# Designing a helix-and-strand minibinder against malate dehydrogenase

The target was malate dehydrogenase from Bilateria, an enzyme that interconverts malate and oxaloacetate; the sequence used may be only one domain of it. The binder was a 63-residue minibinder.

Target sequence: KMGEGVMGMSYTNTSPLVVPTRAKECTLGTNPISVSAPANNGDSFVLDMATSAVALGKVELHHRQGNSIPEGWGCDSSGKLSTDPAKVLEGGGLVPIGGSEATGGYKGYGLGMMVEIFCGILAGAQYSNKIRVWKVTDKVANLGQCFVALNPKCFAPNFQDRMSDLLHIHRNLEPVS

Starting binder sequence: DIKKLFKKFLERAAEIFETDSDEDFEELVEDQYELNSGEGDVQVEAVFSDGIIILHIKIYNEN

This is the structural model for those sequences.
């Protein structure tokens, strides 16, 4: 009871950098999700991920080094997947996690939309391609963010014990040979 | 520095869950956000229900 942690979730949106699956216009940010769930003895499960395939800075790094990027990170100005970082940075965009539609990019798009709804829609801020990249003098909120805290004591009993058991199971799985 | 703000939010939420007291929670979060980010136009609203706290943070463009 005493010293039990709080389960947390975080959703944030950004200016549009990501081209939705089947599209060619940047209308979502990298829209990261985080989740933390406490287990025993200071242990925890932590997820911290963008819903885009990659961070923009990683594309920029490959570009500076004269290297190509993996397929599934970004697309050119026509929405076509590209391994050329210059085309992604100049008129293109990042793509959702999952890569092409055939490899499941629509799942990353769905996660990015979920974050956009939690952040922009729920908070009453701007959203999607309405998020301003240039200064505007009106006082409308540009971005929203959404944090959630859950008290495990209000849910099924033994939260941290069950979390530790879950983590133990997965950490002790036999690896492939 | 969103990860730092999120961590502080969870620390404050834990205190609220233990003490059943939410006095000045929204203001404290706004102050922490402005202090750690350097942004001056932030507004926060908290929703409390049955062991859940949802925090909505609005960020305004600078003039």
């Amino acid at each position: 009871k005493m010293g039990e942690g709080v389960m947390g979730m975080s959703y944030t949106n950004t200016s549009p950098l990501v081209v939705p699956t089947r599209a060619k216009e940047c209308t979502l940010g990298t829209n990261p999700i985080s989740v933390s769930a406490p287990a025993n003895n200071g242990d925890s499960f932590v997820l911290d991920m963008a819903t885009s395939a990659v961070a923009l800075g990683k594309v920029e790094l490959h570009h500076r080094q004269g290297n190509s990027i993996p397929e599934g990170w970004g697309c050119d100005s026509s929405g076509k997947l590209s391994t050329d970082p210059a085309k992604v940075l100049e008129g293109g965009g990042l793509v959702p996690i999952g890569g092409s539609e055939a490899t499941g990019g629509y799942k990353g798009y769905g996660l990015g939309m979920m974050v956009e709804i939690f952040c922009g829609i729920l908070a009453g801020a701007q959203y999607s391609n309405k998020i301003r990249v240039w200064k505007v003098t009106d006082k409308v909120a540009n971005l929203g963010q959404c944090f959630v805290a859950l008290n495990p004591k209000c849910f099924a009993p033994n939260f941290q014990d069950r979390m530790s058991d879950l983590l133990h199971i997965h950490r002790n799985l036999e690896p492939v040979s | 520095d969103i990860k730092k703000l999120f961590k502080k939010f969870l620390e404050r939420a834990a205190e609220i869950f233990e003490t059943d007291s939410d006095e000045d929670f929204e203001e404290l979060v706004e102050d922490q956000y402005e202090l750690n980010s350097g942004e001056g136009d932030v507004q926060v609203e908290a929703v409390f229900s049955d062991g859940i706290i949802i925090l909505h943070i609005k960020i305004y463009n600078e003039n």

The site centers on a target strand, Leu143 to Leu150, whose exposed edge can pair with a strand from a binder. Beside it lies a mostly greasy surface: Val6, Gly8, Met9, Phe147 and Ala149, with Leu122 and Ala123 further along. Charged residues, Asp48 and Lys153, sit toward the margins.

The starting binder used two elements. Its second strand (Ile52 to Tyr60) ran antiparallel to the target strand, joined to it by backbone hydrogen bonds, while one face of its first helix laid Phe6, Phe9 and Phe17 over the greasy surface. Lys3 and Glu18 formed salt bridges with target Asp48 and Lys153.

Everything below, structures and outcomes alike, was computed by a structure prediction model, not measured, and real binding may differ.

## F6Y/E18D/D41S/I59T

This variant, built on the starting design, scored level with it, so the starting design remained the template. On the first helix, Tyr6 kept the packing of Phe6 on target Gly8, Met9, Ser10 and Phe147, and its side chain added hydrogen bonds to Ser36 and to the backbone of Gly8 and Met9. Asp18, one carbon shorter than Glu18, lost the salt bridge with Lys153. On the second strand, Thr59 kept its backbone bond to Leu143 but lost the one to Asn142. Residue 41 touched nothing in either form. Gains and losses may have offset each other, though the four mutations were not separated.

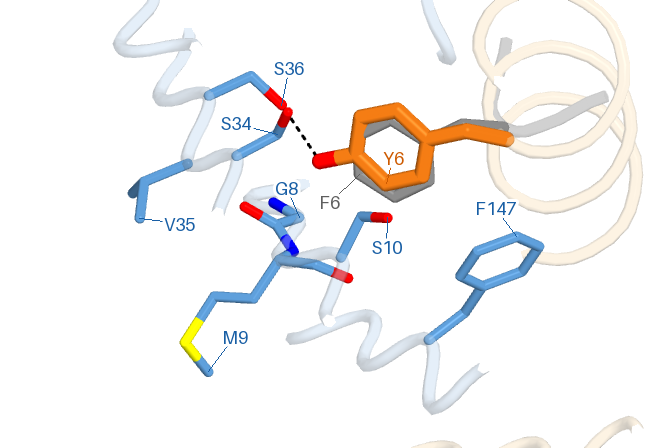
Close-up of F6Y, with the old side chain in gray, the new one in orange, and target residues including Gly8, Met9, Ser36 and Phe147 in blue. Throughout, dashed lines are the polar contacts of just the one model drawn; only those that persist from model to model count as bonds in the text.

## Y60I

With this single mutation near the end of the second strand, the variant was more likely to bind, by the model, and it became the new template. Tyr60 had packed on target Lys139, Val140 and Ala141; Ile60 made no steady contact at all. Nearby, His56 picked up packing on Ala123 and Cys146, while Leu10 on the helix let go of Gly8 and Ala149. The contacts do not explain the gain. They suggest only that the tyrosine's packing was worth little here.

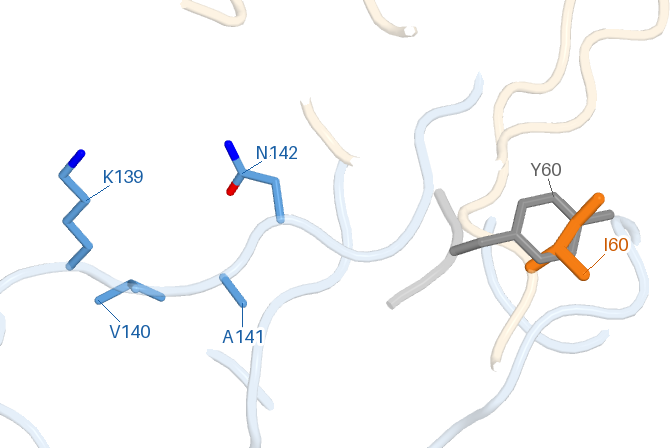
Close-up of Y60I with target residues Lys139, Val140, Ala141 and Asn142.

## F17N

Changing Phe17, toward the end of the first helix, to asparagine gave a variant that scored below the template, which stayed in place. Phe17 had packed on target Val6, Ala149, Leu150 and Asn151. Asn17 held on to Asn151 alone. A short, polar side chain is probably a poor substitute for an aromatic ring over a largely nonpolar patch.

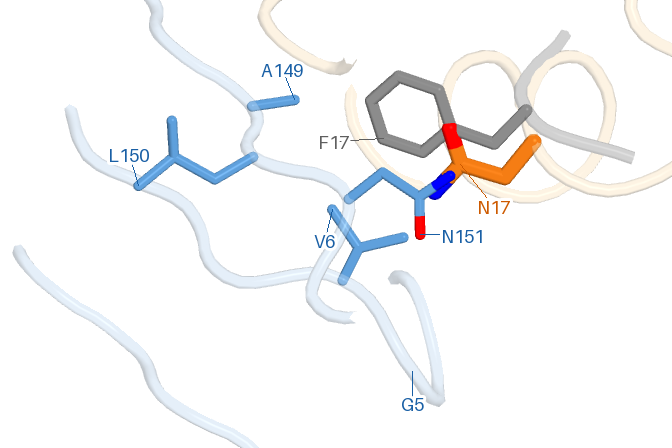
Close-up of F17N with target residues Gly5, Val6, Ala149, Leu150 and Asn151.

## L5V/F6M/I57Y/I59K

The variant carrying these four mutations was much less likely to bind, by the model, and the template was kept. Yet most contacts survived. On the helix, Val5 still packed on target Phe147, and Met6 still covered Gly8, Met9, Ser10 and Phe147. On the strand, Tyr57 and Lys59 kept their backbone bonds to Gln145 and Leu143. The visible losses were packing on Phe147 by residue 57 and on Gln145 by Ile2. These seem too small to account for so large a drop, and no single mutation can be blamed.

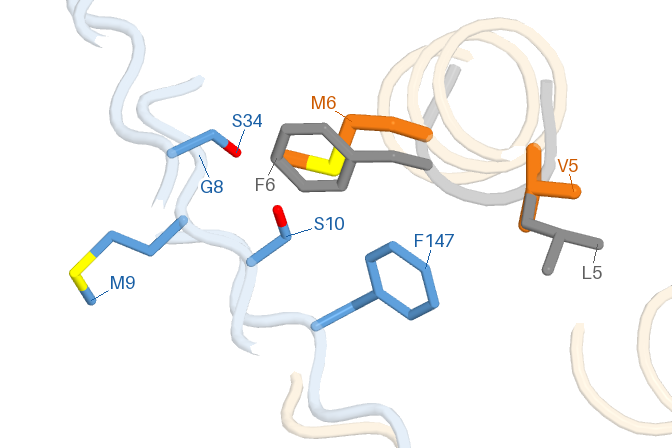
Close-up of F6M and L5V with target residues Gly8, Met9, Ser10, Ser34 and Phe147.

## I2V/D41E/H56T/K58Q

This variant scored above the template and replaced it, carrying all four mutations forward. At the start of the helix, Val2 packed on target Thr12 and Phe147, where Ile2 had used Gln145 and Phe147. On the strand, Thr56 kept the histidine's packing on Ala123 and Cys146 and added Leu122. Gln58 kept a side-chain hydrogen bond to the backbone of Gly124, gave up the one to Ala123, and gained one to Asn142. Glu41, like Asp41, touched nothing. The small threonine, with its methyl group, may have suited the nonpolar surface around it, but the mutations were made together and the credit cannot be assigned.

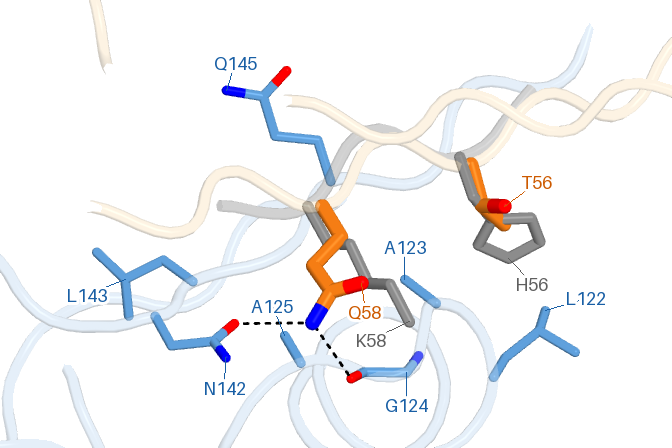
Close-up of K58Q and H56T with target residues including Leu122, Ala123, Gly124, Asn142 and Gln145.

## L5S/F17Y/Q32L/I60M

These mutations left the variant less likely to bind, by the model, than the template, which was retained. Ser5 still reached target Phe147. Tyr17 held Val6, Leu150 and Asn151, trading its packing on Ala149 for a side-chain hydrogen bond to that residue's backbone. Leu32, on the second helix, only grazed Phe147, as Gln32 had, while Met60 gained packing on Asn142. Serine offers much less greasy surface to Phe147 than leucine does, which may have contributed, but the combination hides each mutation's share.

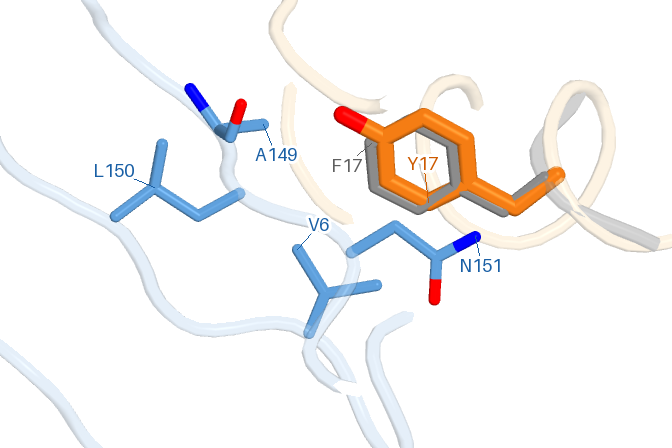
Close-up of F17Y with target residues Val6, Ala149, Leu150 and Asn151.

## D50P

Placing proline in the loop just before the second strand made the variant score far below the template, which was unchanged. Asp50 had only brushed target Cys154 and Phe155, and Pro50 still brushed Cys154. Elsewhere, Thr56 lost Cys146 and Gln58 lost its packing on Gly124, while Leu10 and Leu55 gained contacts with Gly8 and Phe147. Such modest changes do not explain the drop. Proline's rigidity may have strained the binder's own loop.

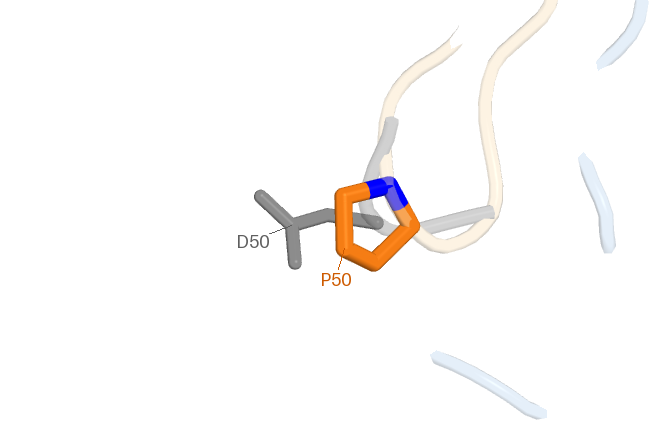
Close-up of D50P, where no target residue is close enough to be drawn.

## L5Y/F9I/L10F/E11A

All four mutations fell on the first helix, and the variant scored below the template, which stayed. Two of them gained contacts: Tyr5 added a hydrogen bond to target Gln145, and Phe10 packed on Gly8, Phe147 and Ala149, which Leu10 had at best grazed. Ile9, however, kept only Phe147, losing the phenylalanine's hold on Val148 and Ala149. Ala11 made only passing contact, as Glu11 had. Lys3 also lost its salt bridge with Asp48. The smaller, nonaromatic residue 9 is a plausible weak point, though not an isolated one.

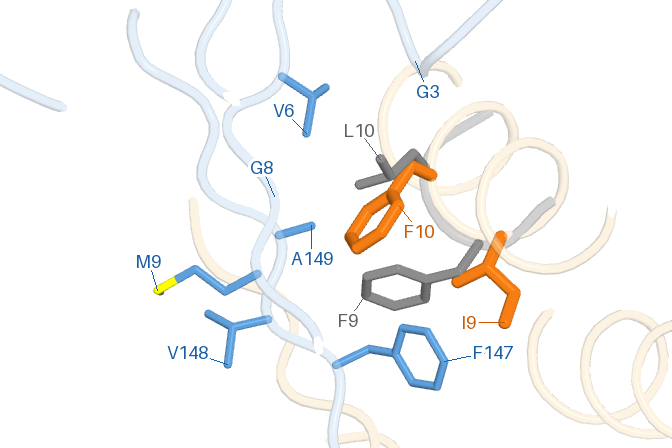
Close-up of L10F and F9I with target residues including Gly8, Phe147, Val148 and Ala149.

## V2I/K7I/L55F/I57F

By the model, this variant was much less likely to bind, and the template held. Ile2 merely skimmed target Thr12, Gln145 and Phe147, where Val2 had packed on Thr12 and Phe147. Residue 7 touched Lys1 only lightly in either form. On the strand, Phe55 and Phe57 preserved their backbone bonds to Phe147 and Gln145, and Phe57 kept its packing on both residues. The interface contacts therefore account for little of the fall. Two bulky rings may have been hard to fit into the strand.

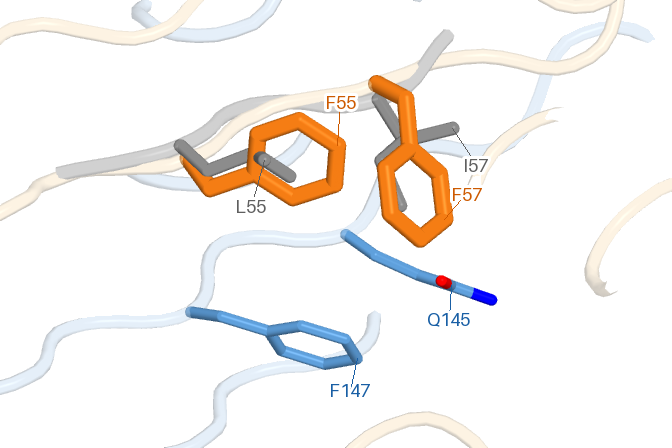
Close-up of I57F and L55F with target residues Gln145 and Phe147.

## L10N/E11D/F17I/I59V

This combination scored far below the template, which was not replaced. Asn10 gained a hydrogen bond to target Ser36, and Val59 kept its backbone bond to Leu143. Asp11 lost the glutamate's slight contact with Met2 and Gly3. Ile17 let go of Val6 while holding Ala149, Leu150 and Asn151. Val2 and Leu5 both came off Phe147. The reduced nonpolar cover on the helix side fits the result, but the four mutations cannot be told apart.

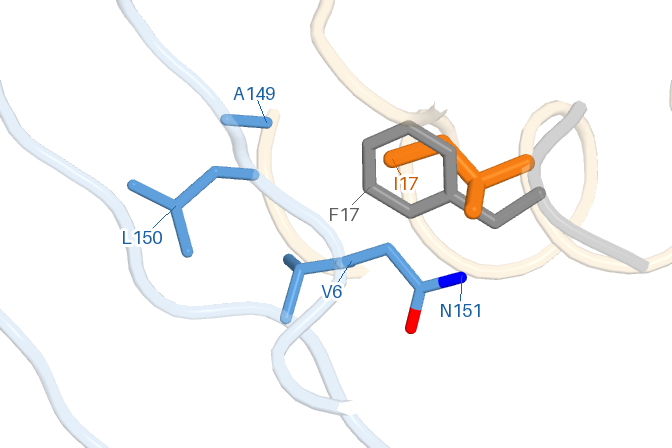
Close-up of F17I with target residues Val6, Ala149, Leu150 and Asn151.

## V2W/K7Q/I53L/I60Q

The variant was less likely to bind, by the model, and the template carried on. Trp2 left target Thr12 and Phe147 and packed instead on Ser10, Ser34 and Asp48. Gln7 lost a faint touch on Lys1. Leu53 kept its backbone bond to Ala149, and Gln60 packed on Val140. A large, mostly nonpolar tryptophan was probably poorly matched to two serines and an aspartate, although the other mutations may have mattered too.

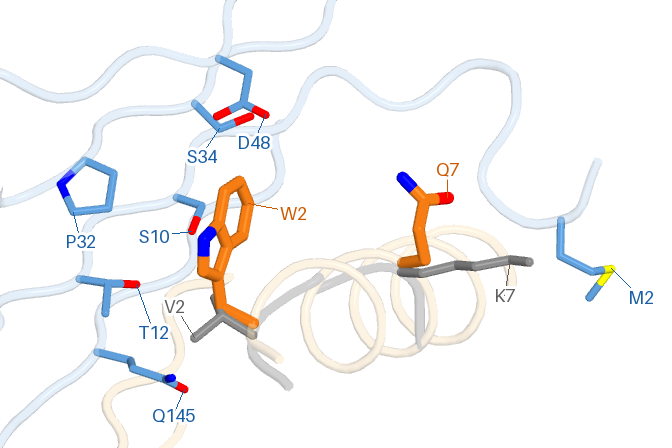
Close-up of V2W and K7Q with target residues including Ser10, Thr12, Ser34 and Asp48.

## F17I

Made alone, this mutation gave a variant that scored below the template, so Phe17 was kept. Ile17 packed only on target Asn151, losing Val6, Ala149 and Leu150, and Ile52 on the neighboring strand lost Leu150 as well. Isoleucine is nonpolar, so greasiness alone appears not to be enough; the larger aromatic ring probably covers this patch better.

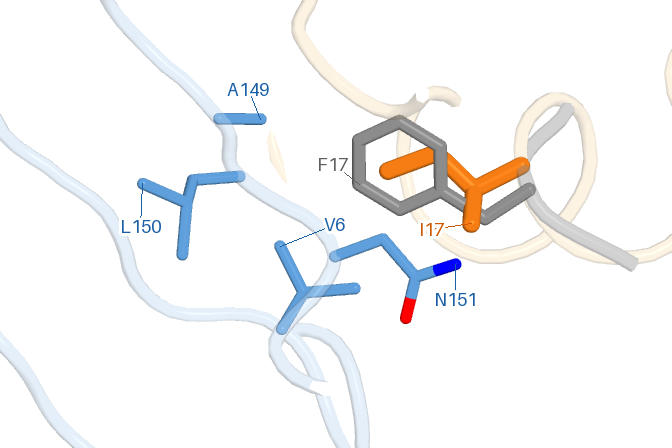
Close-up of F17I as a single mutation, with target residues Val6, Ala149, Leu150 and Asn151.

## K7R/F9L/L10K/T56N

This variant fell far below the template, which was retained. Leu9 kept only target Phe147, losing Val148 and Ala149. Lys10 packed on Gly8 and Phe147 and formed a hydrogen bond with Ser36. Asn56 gained a side-chain hydrogen bond to the backbone of Phe118 but lost Cys146. Arg7 touched nothing. Leu5 also lost Phe147, and Ile57 lost Gln145. New polar contacts evidently did not make up for the other changes, among which the missing ring at position 9 is one candidate.

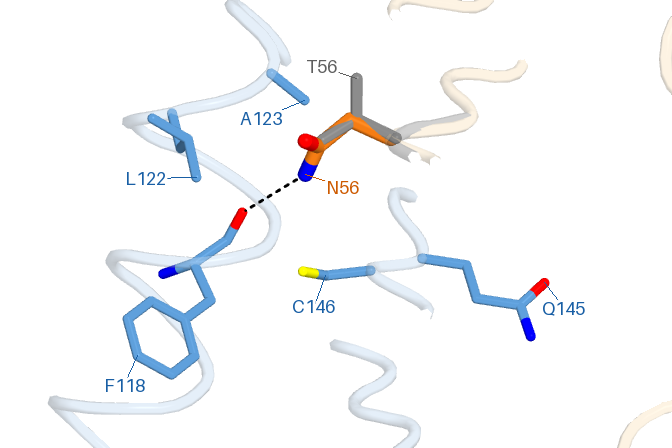
Close-up of T56N with target residues Phe118, Leu122, Ala123, Gln145 and Cys146.

## K3G/A13M/F17V/L55F

Here the variant was much less likely to bind, by the model, and the template stood. The model could not place this binder with confidence, so its new contacts cannot be read. In the template, Lys3 formed a salt bridge with target Asp48, Ala13 lightly touched Val6 and Ala149, Phe17 packed on Val6, Ala149, Leu150 and Asn151, and Leu55 bonded through its backbone to Phe147. Losing the charge at position 3 and the ring at position 17 may both have hurt, but this is only an inference.

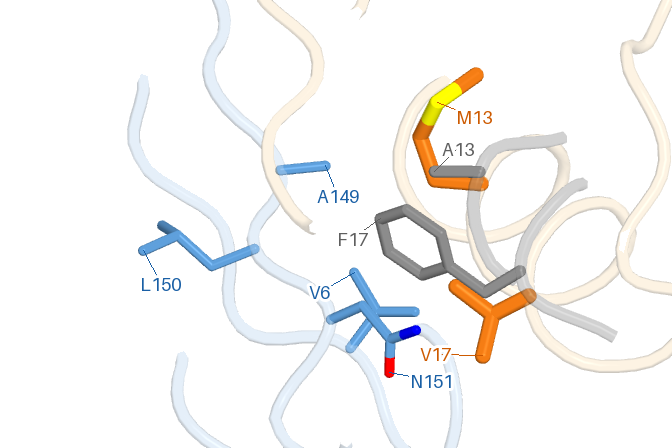
Close-up of F17V and A13M with target residues Val6, Ala149, Leu150 and Asn151.

## F9W

Replacing Phe9 with tryptophan gave a variant that scored below the template, and phenylalanine was kept. Trp9 itself lost nothing: it still packed on target Phe147, Val148 and Ala149, and its side chain gained a hydrogen bond to the backbone of Val148. Its neighbors fared differently. Val2 and Leu5 came off Phe147, Ile57 came off Gln145, and Phe6 gained packing on Ser34, Val35 and Ser36. The bulkier ring may have disturbed the packing around it.

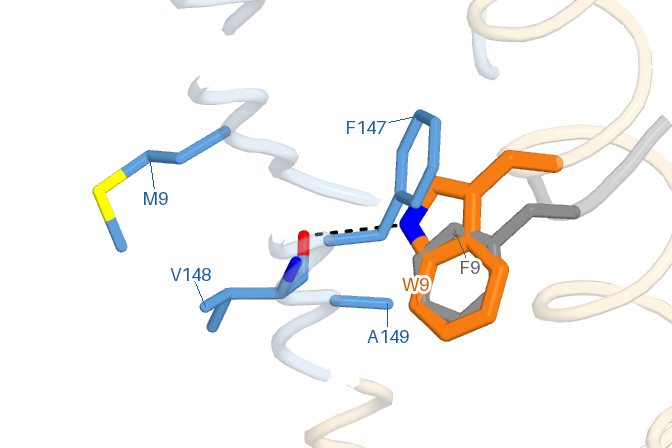
Close-up of F9W with target residues Met9, Phe147, Val148 and Ala149.

## L10T/E11Y/A13I/I57T

This variant scored far below the template, which was kept. Thr10 only skimmed target Val6, and Tyr11 found no contact. Ile13 gained packing on Val6 and Phe147. On the strand, Thr57 kept its backbone bond and its packing on Gln145 but lost Phe147. Phe6 also lost Met9 and Ser10, and Phe9 lost Val148. Threonine is smaller and more polar than isoleucine, which may explain the loss at Phe147, but not necessarily the whole drop.

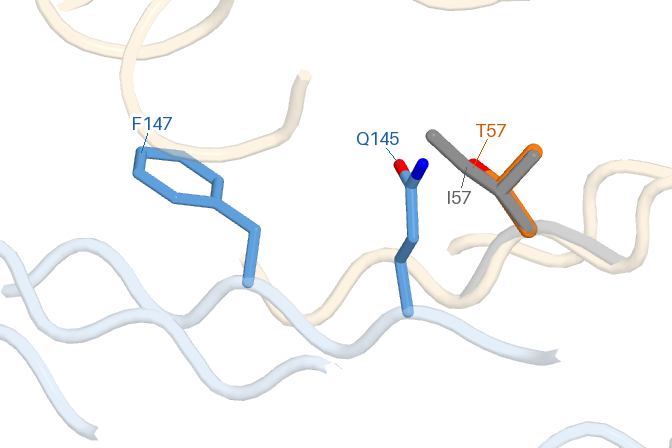
Close-up of I57T with target residues Gln145 and Phe147.

## E11Y/I54Q/Q58L/I59N

The variant was less likely to bind, by the model, than the template, which remained. Tyr11 packed on target Met2, Gln54 added Cys146 to Val148, and Asn59 kept its backbone bond to Leu143 while adding one from its side chain to that residue's backbone. Leu58 lost the glutamine's hydrogen bonds to Gly124 and Asn142 and made only light contacts. Thr56 also lost Leu122 and Cys146. Leucine's side chain cannot form hydrogen bonds, a likely but unisolated cost.

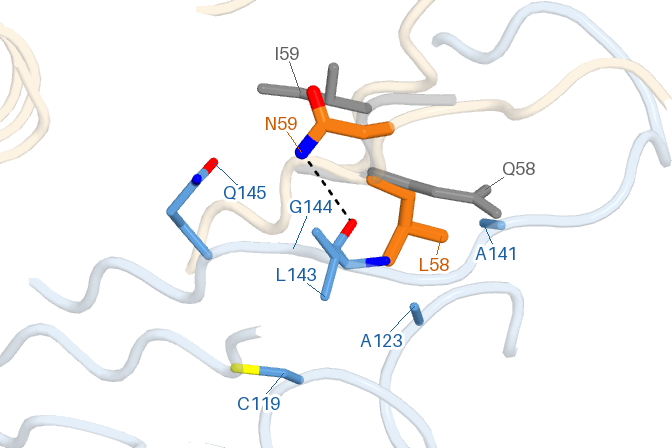
Close-up of Q58L and I59N, with the old binder laid onto the new pose and target residues including Cys119, Ala123, Leu143 and Gln145.

## Q58R

This single mutation left the variant on a par with the template, which was not replaced. Arg58 kept the side-chain hydrogen bond to the backbone of target Gly124 and the packing on Gly124 and Ala125, losing only the hydrogen bond to Asn142. Both side chains are long and polar, which may be what mattered here, with Asn142 adding little.

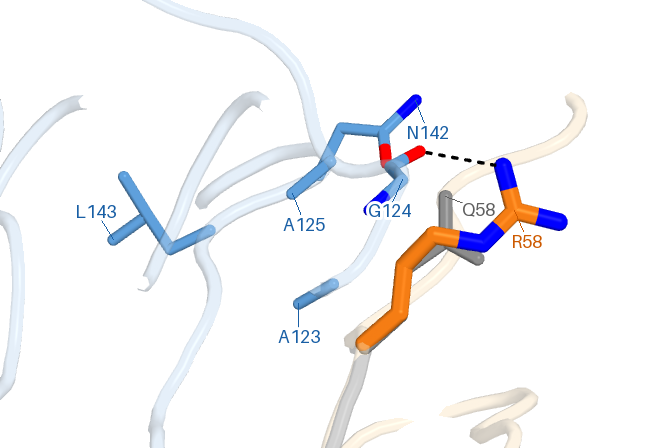
Close-up of Q58R with target residues Ala123, Gly124, Ala125, Asn142 and Leu143.

## The best design

The best design was therefore the variant that combined Y60I with I2V/D41E/H56T/K58Q. By the model it was far more likely to bind than the starting design, and its interface was predicted with confidence.

Best binder sequence: DVKKLFKKFLERAAEIFETDSDEDFEELVEDQYELNSGEGEVQVEAVFSDGIIILTIQIINEN

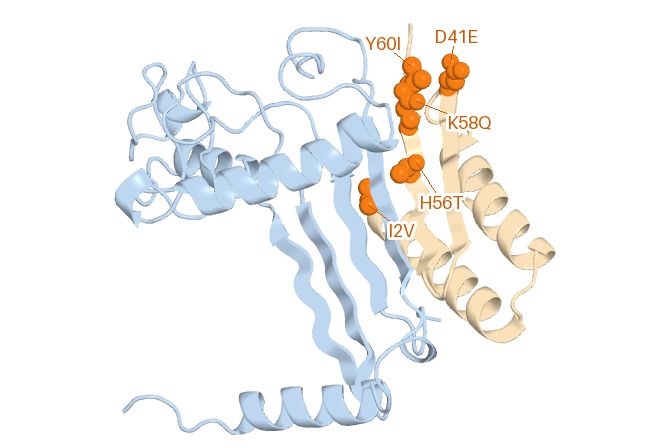
The whole complex, with the target in pale blue, the binder in pale orange, and the side chains that differ from the start as orange spheres.

## What this target wants from a binder

The predictions favor a strand that pairs with target residues Leu143 to Asn151 and a helix that covers the greasy surface beside it. The backbone bonds from binder residues 51 to 59 persisted in many weaker variants, so pairing alone did not secure a good prediction.

Position 17 gave the clearest lesson. It favors phenylalanine against Val6, Ala149 and Leu150, since asparagine and isoleucine each scored lower on their own. Position 9 also favors phenylalanine: tryptophan alone scored lower, and isoleucine and leucine appeared only in weaker combinations.

Other preferences are less certain because mutations came together. Leu5, Leu55 and Ile57, which lie at or near Phe147, were best left as they were; every replacement tried there belonged to a weaker variant. Phe6 tolerated tyrosine within a variant that scored level. Valine at position 2 and threonine at 56 came with an improvement, as small side chains facing mostly nonpolar surroundings.

Position 58 favors a long, polar side chain that can bond to the backbone of Gly124, with glutamine and arginine about equal. Position 60 needs no steady contact, and isoleucine was preferred to tyrosine. Lys3 suits Asp48 by charge, as Glu18 suits Lys153, though neither salt bridge was tested alone.

The predictions advise against proline at position 50 and against shrinking or replacing the rings at 9 and 17. They also caution against judging a mutation by its new contacts alone: several variants gained hydrogen bonds or packing and still scored lower.